Client: A loop tryptophan, with acidic residues nearby, marks this site on an N-acetylmuramoyl-L-alanine amidase from a Clostridiales bacterium.

The target sequence is: MVKVFLNPSNQDYNDYVGGGNEEEYMNLIVDAMIPYLRASGIQFERSSPWESLTEVIERTNEEPFDYVLSLQSASAPPDLAEMLRGPEVYFYAFSHRGRAAAQLVESNLKAIYPQPNLVSSIPNKTSRILRDAPRPSVLVNVGYHDNATDAQWIRENIDTIARQLVLSISEYLGTPFVDIGETDLFGRRSLNKMGVL

The starting antibody Fv is: VH: QVQLQESGPGLVKPSETLSLTCTVSGYDIRLASSLNWIRQPFGKGLEWMGYIYSVELSNFNPSLKNRVTISRDTSKNQFSLKLSSVTAADTAVYYCARIGKRRSIDYWGQGTTVTVSS VL: DIQMTQSPSSLSASVGDRVTITCRASQDISKRLNWYQQKPGKAPKLLIYYTSNLGSGVPSRFSGSGSGTDYTFTISSLQPEDIATYFCQQHYSGSWTFGGGTKLEIK

Computed backbone of the complex, before any changes:
């Protein structure tokens, strides 16, 4: 029985172009992941927005989690404001399991991002959630919230991003992925937006 | 425009369960902003009871000793409070409330008075 | 729990006076402090969030400041409609607490 830890950003002051903030959208993505996780037989725990990074890391080490996923969005440095875009998937530089997990996330995000060549996986040596949490640990910058195109893409693709993240987890863990389809406001499912394995 | 409205019985007998519903309009409660219950005994200060923040995320005032349950019905855009084993000390005005940006409580219901009396 | 000590508990002032209310937290809350106004028989209304930001439609005579453990709410020129009880509230922790309130009356 597999169990994962989900760590959506708690940064409620990082506003998106066109409305909303980082905490809101990362928690919406995690909310959308939950039906896929349950359908795929994956147990999970989730961080709370009032927990510190230290508390989150402690929780990831209190029991044997099989995968740690952190979600955030980014902004460009001031001299490059609005010029950067595209998802970035970070893994601990010295973790072979982290690299393998991140490459699966990268591949599955390339399948849905409008410019696949802007999706990347990047080694990192300093992030505490990558270094100190159980392996694999993956940190996803879903896109650049200061870029109008990325902010809108994230807003419009919450369910699709969630699907790809659970697919990536399932592929890494070797468990069956169950595609439940996207549910709209009226409870209808749409397979056209989600793809089928 | 966001509006919140409490409903439920105004009188509850001791040892029973107090049950209130908040009906929300102008805001989809599936969003990650938290939904709260706050109470105020007559002539006293405000006491936060708990919130439901997101799917399966909730937190409760530890002084209420696990007597509080908060749930939501997204199909009706409602959330509810249950407070078990009530005593006269639970007599208060009960408010439902939303947390907006920067964790401010930006929308409050009008409040409903609940009296615990035999 | 983070304790919020609000003072004074009651205050009488004249129209036009400068009014100051303080809240002290039992630990550093990093400016995560809101101020609410509650008129008799009504629900509370947000006045100030994150120490110093005015809520929507709040008159500019209301202001807030502070850092660490010590926070101040000010009415620069008291108006008759400002008769109310004022509360501070910390949102630093996941277990929110309110100050005891300050009942403001007109002399």

Consultant: Every structure and binding outcome here comes from computation, not from measurement. HC and LC mark the antibody's heavy and light chains, each numbered sequentially; unprefixed residues, such as that tryptophan, W50, belong to the target. Each variant is compared with the reference, the best design so far.

Client: What does HC E56G, in CDR-H2, do?

Consultant: Predicted affinity falls. The glutamate forms a salt bridge with R38 and rests against F44. Glycine has no side chain for either job, which may explain why the variant cannot be placed reliably on the target.

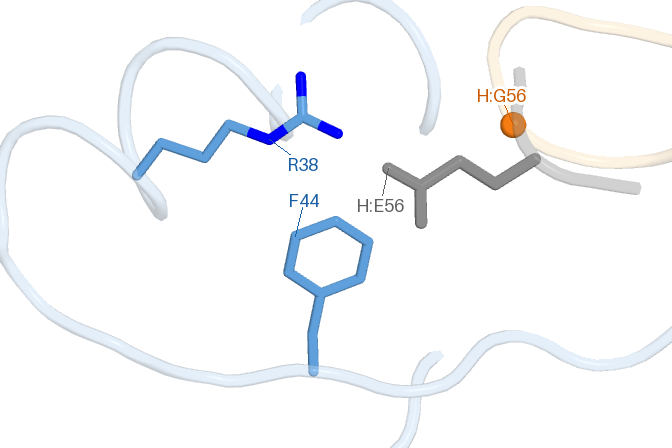
HC E56G is shown beside target R38 and F44, with the old side chain gray, the new one orange and target residues blue. The close-ups each come from a single predicted structure, whose polar contacts are dashed; the description keeps to bonds found in a majority of the models.

Client: How about HC K101R in CDR-H3 with LC S93K in CDR-L3?

Consultant: The modelled interface improves, and both edits enter the reference. HC K101 only brushes D15 and N21, whereas arginine makes a salt bridge with D15. LC S93 grazes W50, whereas lysine reaches E55 and pairs with it. Matching the target's negative charges probably helps, though neither edit can be credited alone.

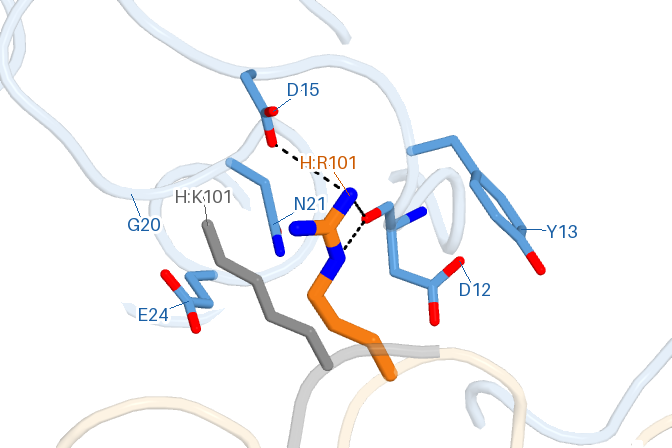
HC K101R appears among target D12, Y13, D15 and N21.

Client: And HC D28I in CDR-H1 with HC R103I in CDR-H3?

Consultant: This variant is expected to be a much weaker binder. HC R103 pairs with E23, hydrogen-bonds to the backbone of N10 and P49, and lies against P49 and W50. Isoleucine cannot supply those polar interactions, and no dependable pose emerges. HC D28 has no stable contact, so the arginine is the likelier cause, but the edits are not separated.

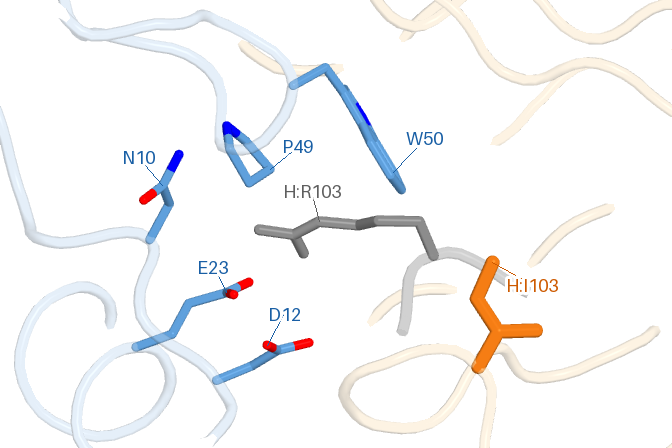
HC R103I is overlaid on the earlier pose, near target N10, E23, P49 and W50.

Client: What comes of HC L31V with HC A32Q, both in CDR-H1?

Consultant: The pair ranks lower. HC L31 nestles against E24 and L28, while the shorter valine holds no lasting contact. At HC 32, alanine's contact with N27 gives way to glutamine's with E24. Added packing of HC E56 on F44 and HC L57 on S48 does not appear to compensate, and either edit could be responsible.

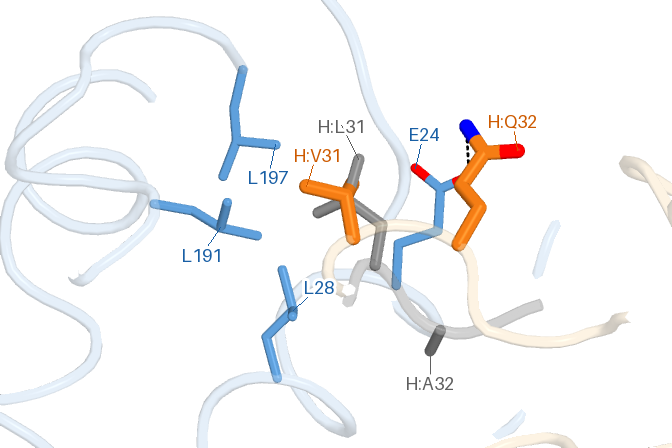
HC L31V and HC A32Q are shown near target E24 and L28, with the old binder laid onto the new pose.

Client: What about HC A32K alone?

Consultant: Predicted affinity is essentially unchanged, so the reference stays. Lysine trades alanine's N27 contact for a salt bridge with E24. Meanwhile, HC Y53 stops packing against N27, and hydrogen bonds from HC S54 to R46 and from HC R103 to the N10 backbone disappear. The gain and losses plausibly cancel.

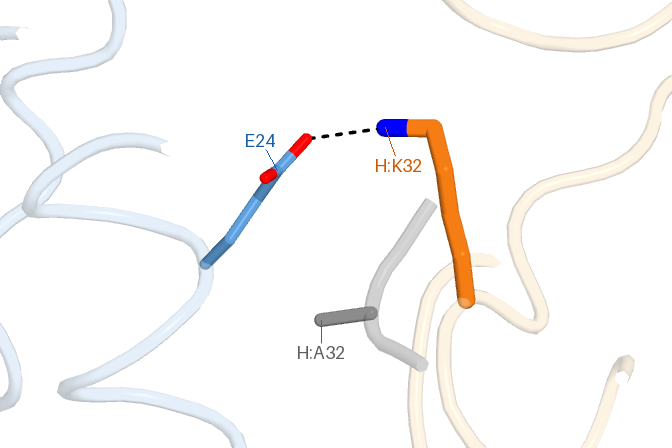
HC A32K is shown with target E24, the old binder superimposed on the new pose.

Client: How does HC D28T fare?

Consultant: The modelled interface deteriorates. Neither aspartate nor threonine touches the target consistently. Elsewhere, HC R102 loses its packing against Y13, while HC A32 gains L28 and HC E56 gains F44. These mixed shifts do not clearly explain the decline.

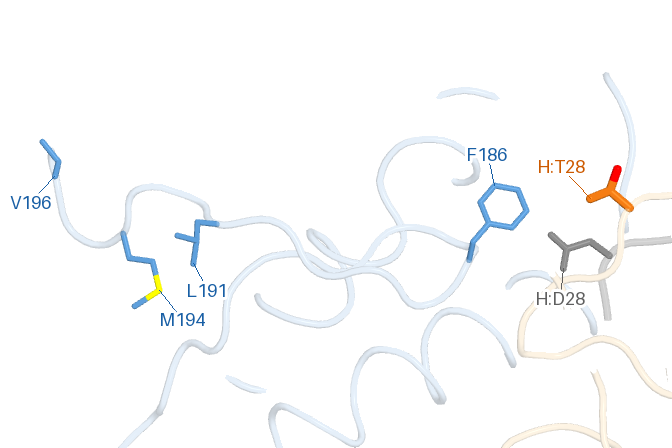
HC D28T is drawn with target F186, L191, M194 and V196.

Client: And HC A32N?

Consultant: Predicted affinity falls sharply. Alanine sits against N27, but the asparagine variant has no trustworthy pose. Bulk alone is a poor explanation, since the longer lysine is tolerated, and the contacts leave the cause open.

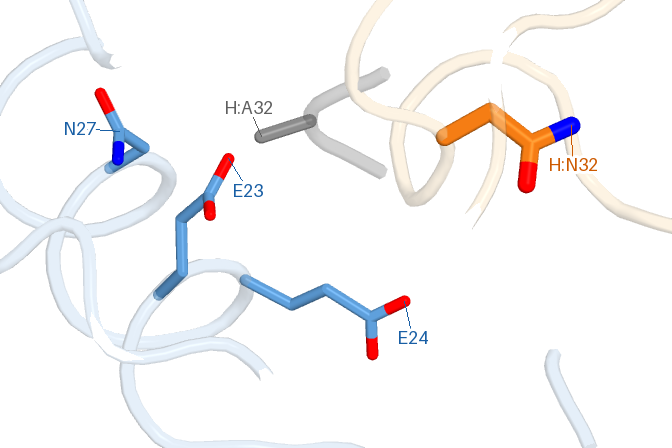
HC A32N is overlaid on the earlier pose, beside target E23, E24 and N27.

Client: What happens with LC W96F, in CDR-L3?

Consultant: It ranks far higher and becomes the reference. Both rings lie against W50. The smaller phenylalanine may fit more comfortably beside the target's bulky indole, but the unchanged partner does not account for so large a gain.

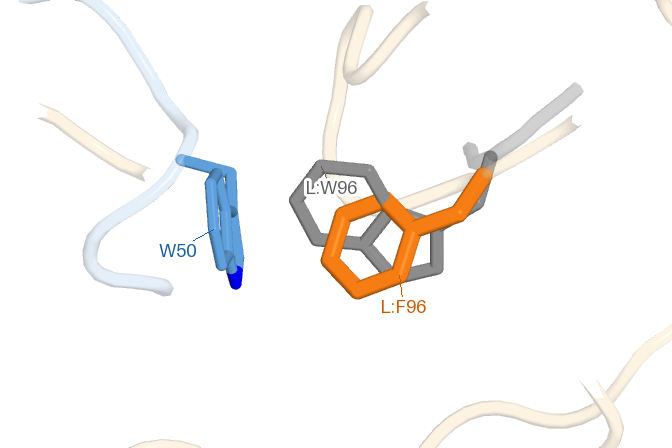
LC W96F appears next to target W50.

Client: What about HC Y53F, in CDR-H2?

Consultant: It ranks about level, and tyrosine stays. Removing the hydroxyl costs hydrogen bonds to E23 and N27, but the ring still meets N27 and P49 and now lies against E23. HC R103 also gains a salt bridge with D12. The hydroxyl seems dispensable while the ring remains.

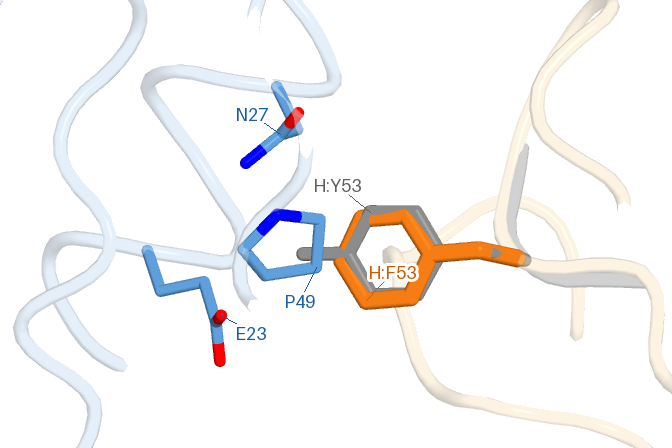
HC Y53F is shown with target E23, N27 and P49.

Client: And HC Y51H, in the same loop?

Consultant: That is expected to be a weaker binder. Tyrosine both presses against W50 and hydrogen-bonds to it; histidine keeps only the packing, perhaps because its polar atoms have less reach. HC L31 also loses E24, and HC R103 loses its bond to the N10 backbone.

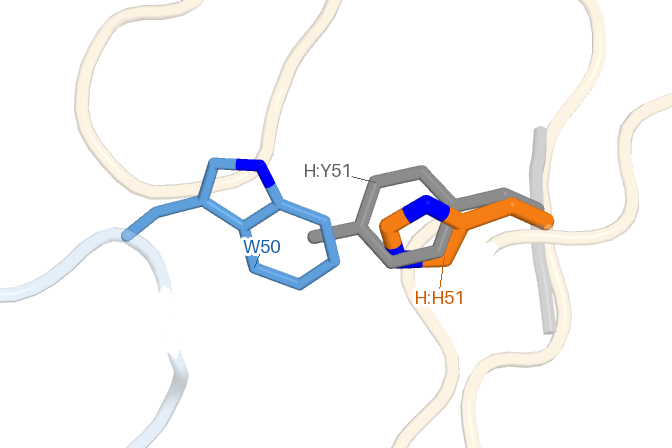
HC Y51H is drawn beside target W50.

Client: How does HC S54Y, also in CDR-H2, turn out?

Consultant: Predicted affinity rises greatly, and the edit joins the reference. Serine hydrogen-bonds to R46, whereas tyrosine bonds to E23 and spreads its ring over E23, N27 and P49. HC A32 and HC Y53 give up N27, but HC L57 gains S48, and salt bridges form from HC R98 to E24 and from HC R103 to D12. The ring probably fills space between the target's helix and loop that serine cannot cover.

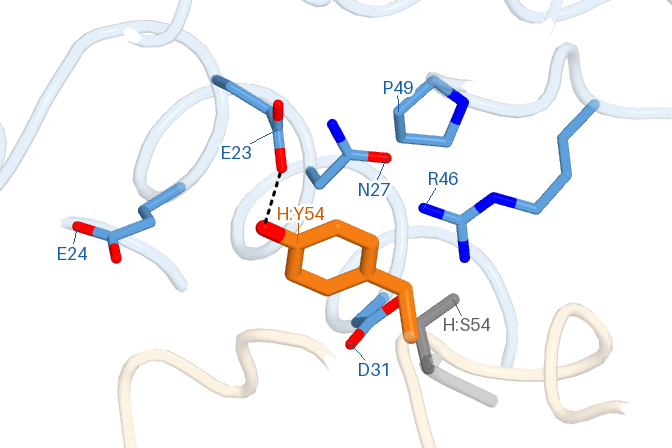
HC S54Y appears among target E23, N27, R46 and P49.

Client: What does LC Y92H, in CDR-L3, do?

Consultant: The modelled interface holds about steady, and the edit is not kept. Either ring merely skims E55, suggesting a peripheral position.

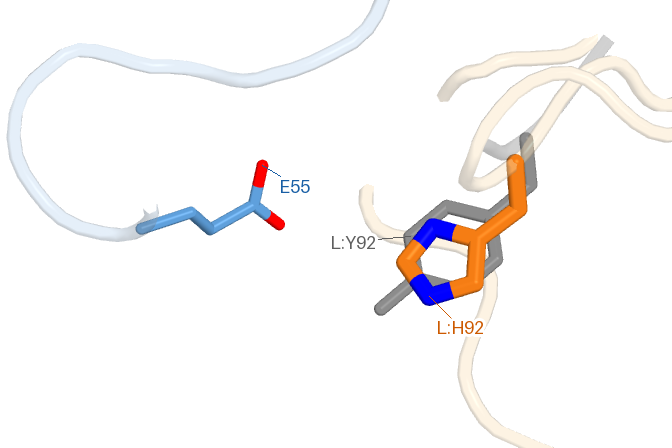
LC Y92H is shown near target E55.

Client: What about HC R101H with LC K93I?

Consultant: This variant ranks lower. Histidine gives up arginine's salt bridge with D15, instead touching D12 and hydrogen-bonding to its backbone. LC K93 only grazes W50 and E55 in this reference, and isoleucine is similarly loose near W50 and E51. HC Y54's packing against E23 and HC R98's bridge to E24 also go. Lost charge pairing is a plausible cause, though each edit's share is unknown.

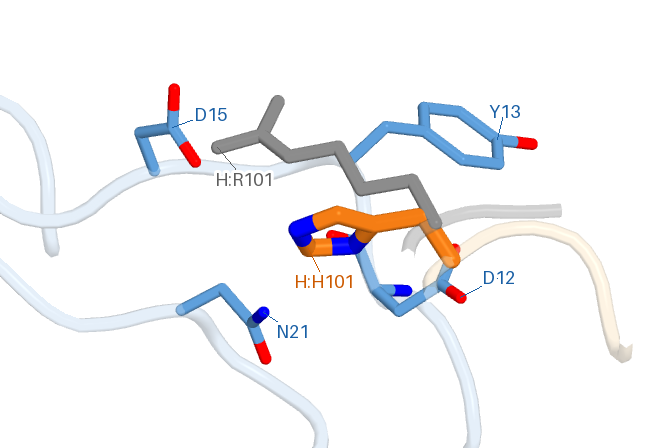
HC R101H is drawn with target D12, Y13, D15 and N21.

Client: And HC L57A, in CDR-H2?

Consultant: The modelled interface deteriorates severely. Leucine lies across R46 and S48, while alanine scarcely reaches P49. HC Y27 and HC R98 both lose polar contacts with E24, although LC K93 regains its bridge to E55. Leucine's bulk may help seat the neighbouring loops as well as its own.

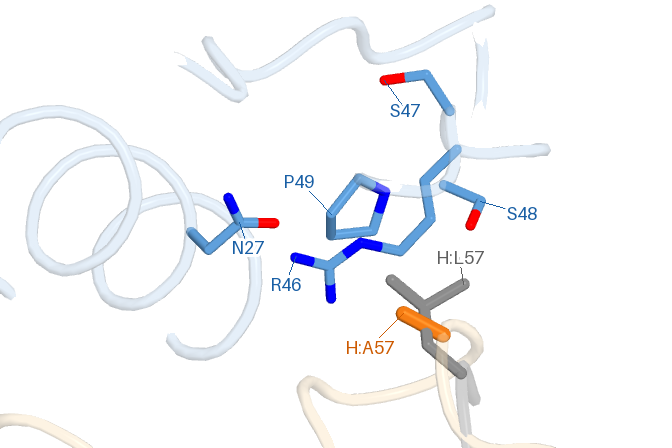
HC L57A appears beside target R46, S48 and P49.

Client: What comes of HC Y51S with LC R32K, the latter in CDR-L1?

Consultant: Predicted affinity falls steeply. Serine loses tyrosine's packing and hydrogen bond with W50, while LC 32 makes only glancing contact either way. HC I99 also leaves W50, and HC L31 and HC R98 leave E24, though LC K93 pairs with E55. Given the HC Y51H result, losing tyrosine is the likelier cause, but the LC edit may contribute.

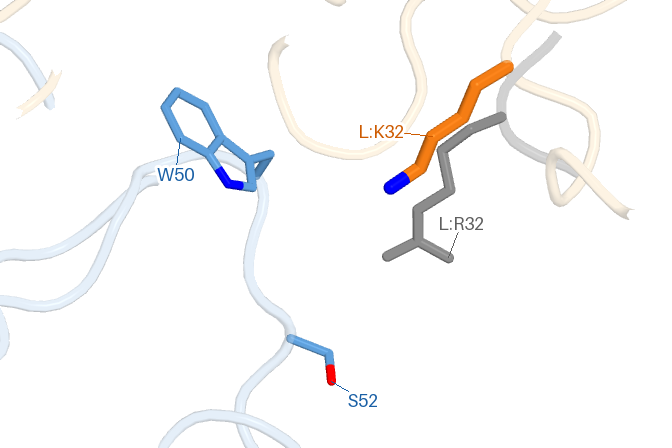
LC R32K is shown near target W50 and S52.

Client: Which design is best overall?

Consultant: The one carrying HC S54Y, HC K101R, LC S93K and LC W96F. It is expected to be a much stronger binder than the start, and its interface is predicted with confidence.

Its sequence is: VH: QVQLQESGPGLVKPSETLSLTCTVSGYDIRLASSLNWIRQPFGKGLEWMGYIYYVELSNFNPSLKNRVTISRDTSKNQFSLKLSSVTAADTAVYYCARIGRRRSIDYWGQGTTVTVSS VL: DIQMTQSPSSLSASVGDRVTITCRASQDISKRLNWYQQKPGKAPKLLIYYTSNLGSGVPSRFSGSGSGTDYTFTISSLQPEDIATYFCQQHYKGSFTFGGGTKLEIK

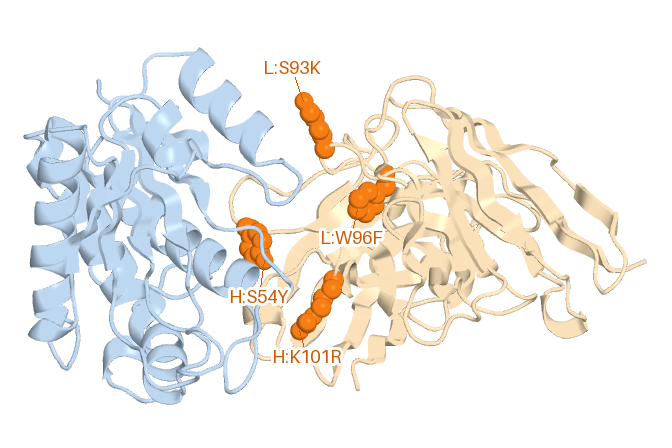
The whole final complex shows the target in pale blue and the binder in pale orange, with side chains that differ from the start as orange spheres.

Client: So what does this target want from a binder?

Consultant: The predictions favor aromatic rings around W50 and P49: tyrosine at HC 51 for packing and hydrogen bonding, phenylalanine over tryptophan at LC 96, and tyrosine at HC 54 reaching E23 and N27. HC 53 accepts tyrosine or phenylalanine, at least beside HC S54.

They also favor arginines facing the acidic patch, with HC R103 at D12 and E23, HC R101 at D15 and HC R98 at E24. CDR-H2 completes the interface with HC V55 against D31 and I34, an acidic HC E56 opposite R38, and a bulky hydrophobic HC L57 over R46 and S48.

They disfavor trimming HC 51, 56 or 57, asparagine at HC 32, threonine at HC 28, and the paired edits that replace HC L31, HC R101 or HC R103. A new salt bridge, as with HC A32K, may bring no predicted gain when neighbouring contacts are lost.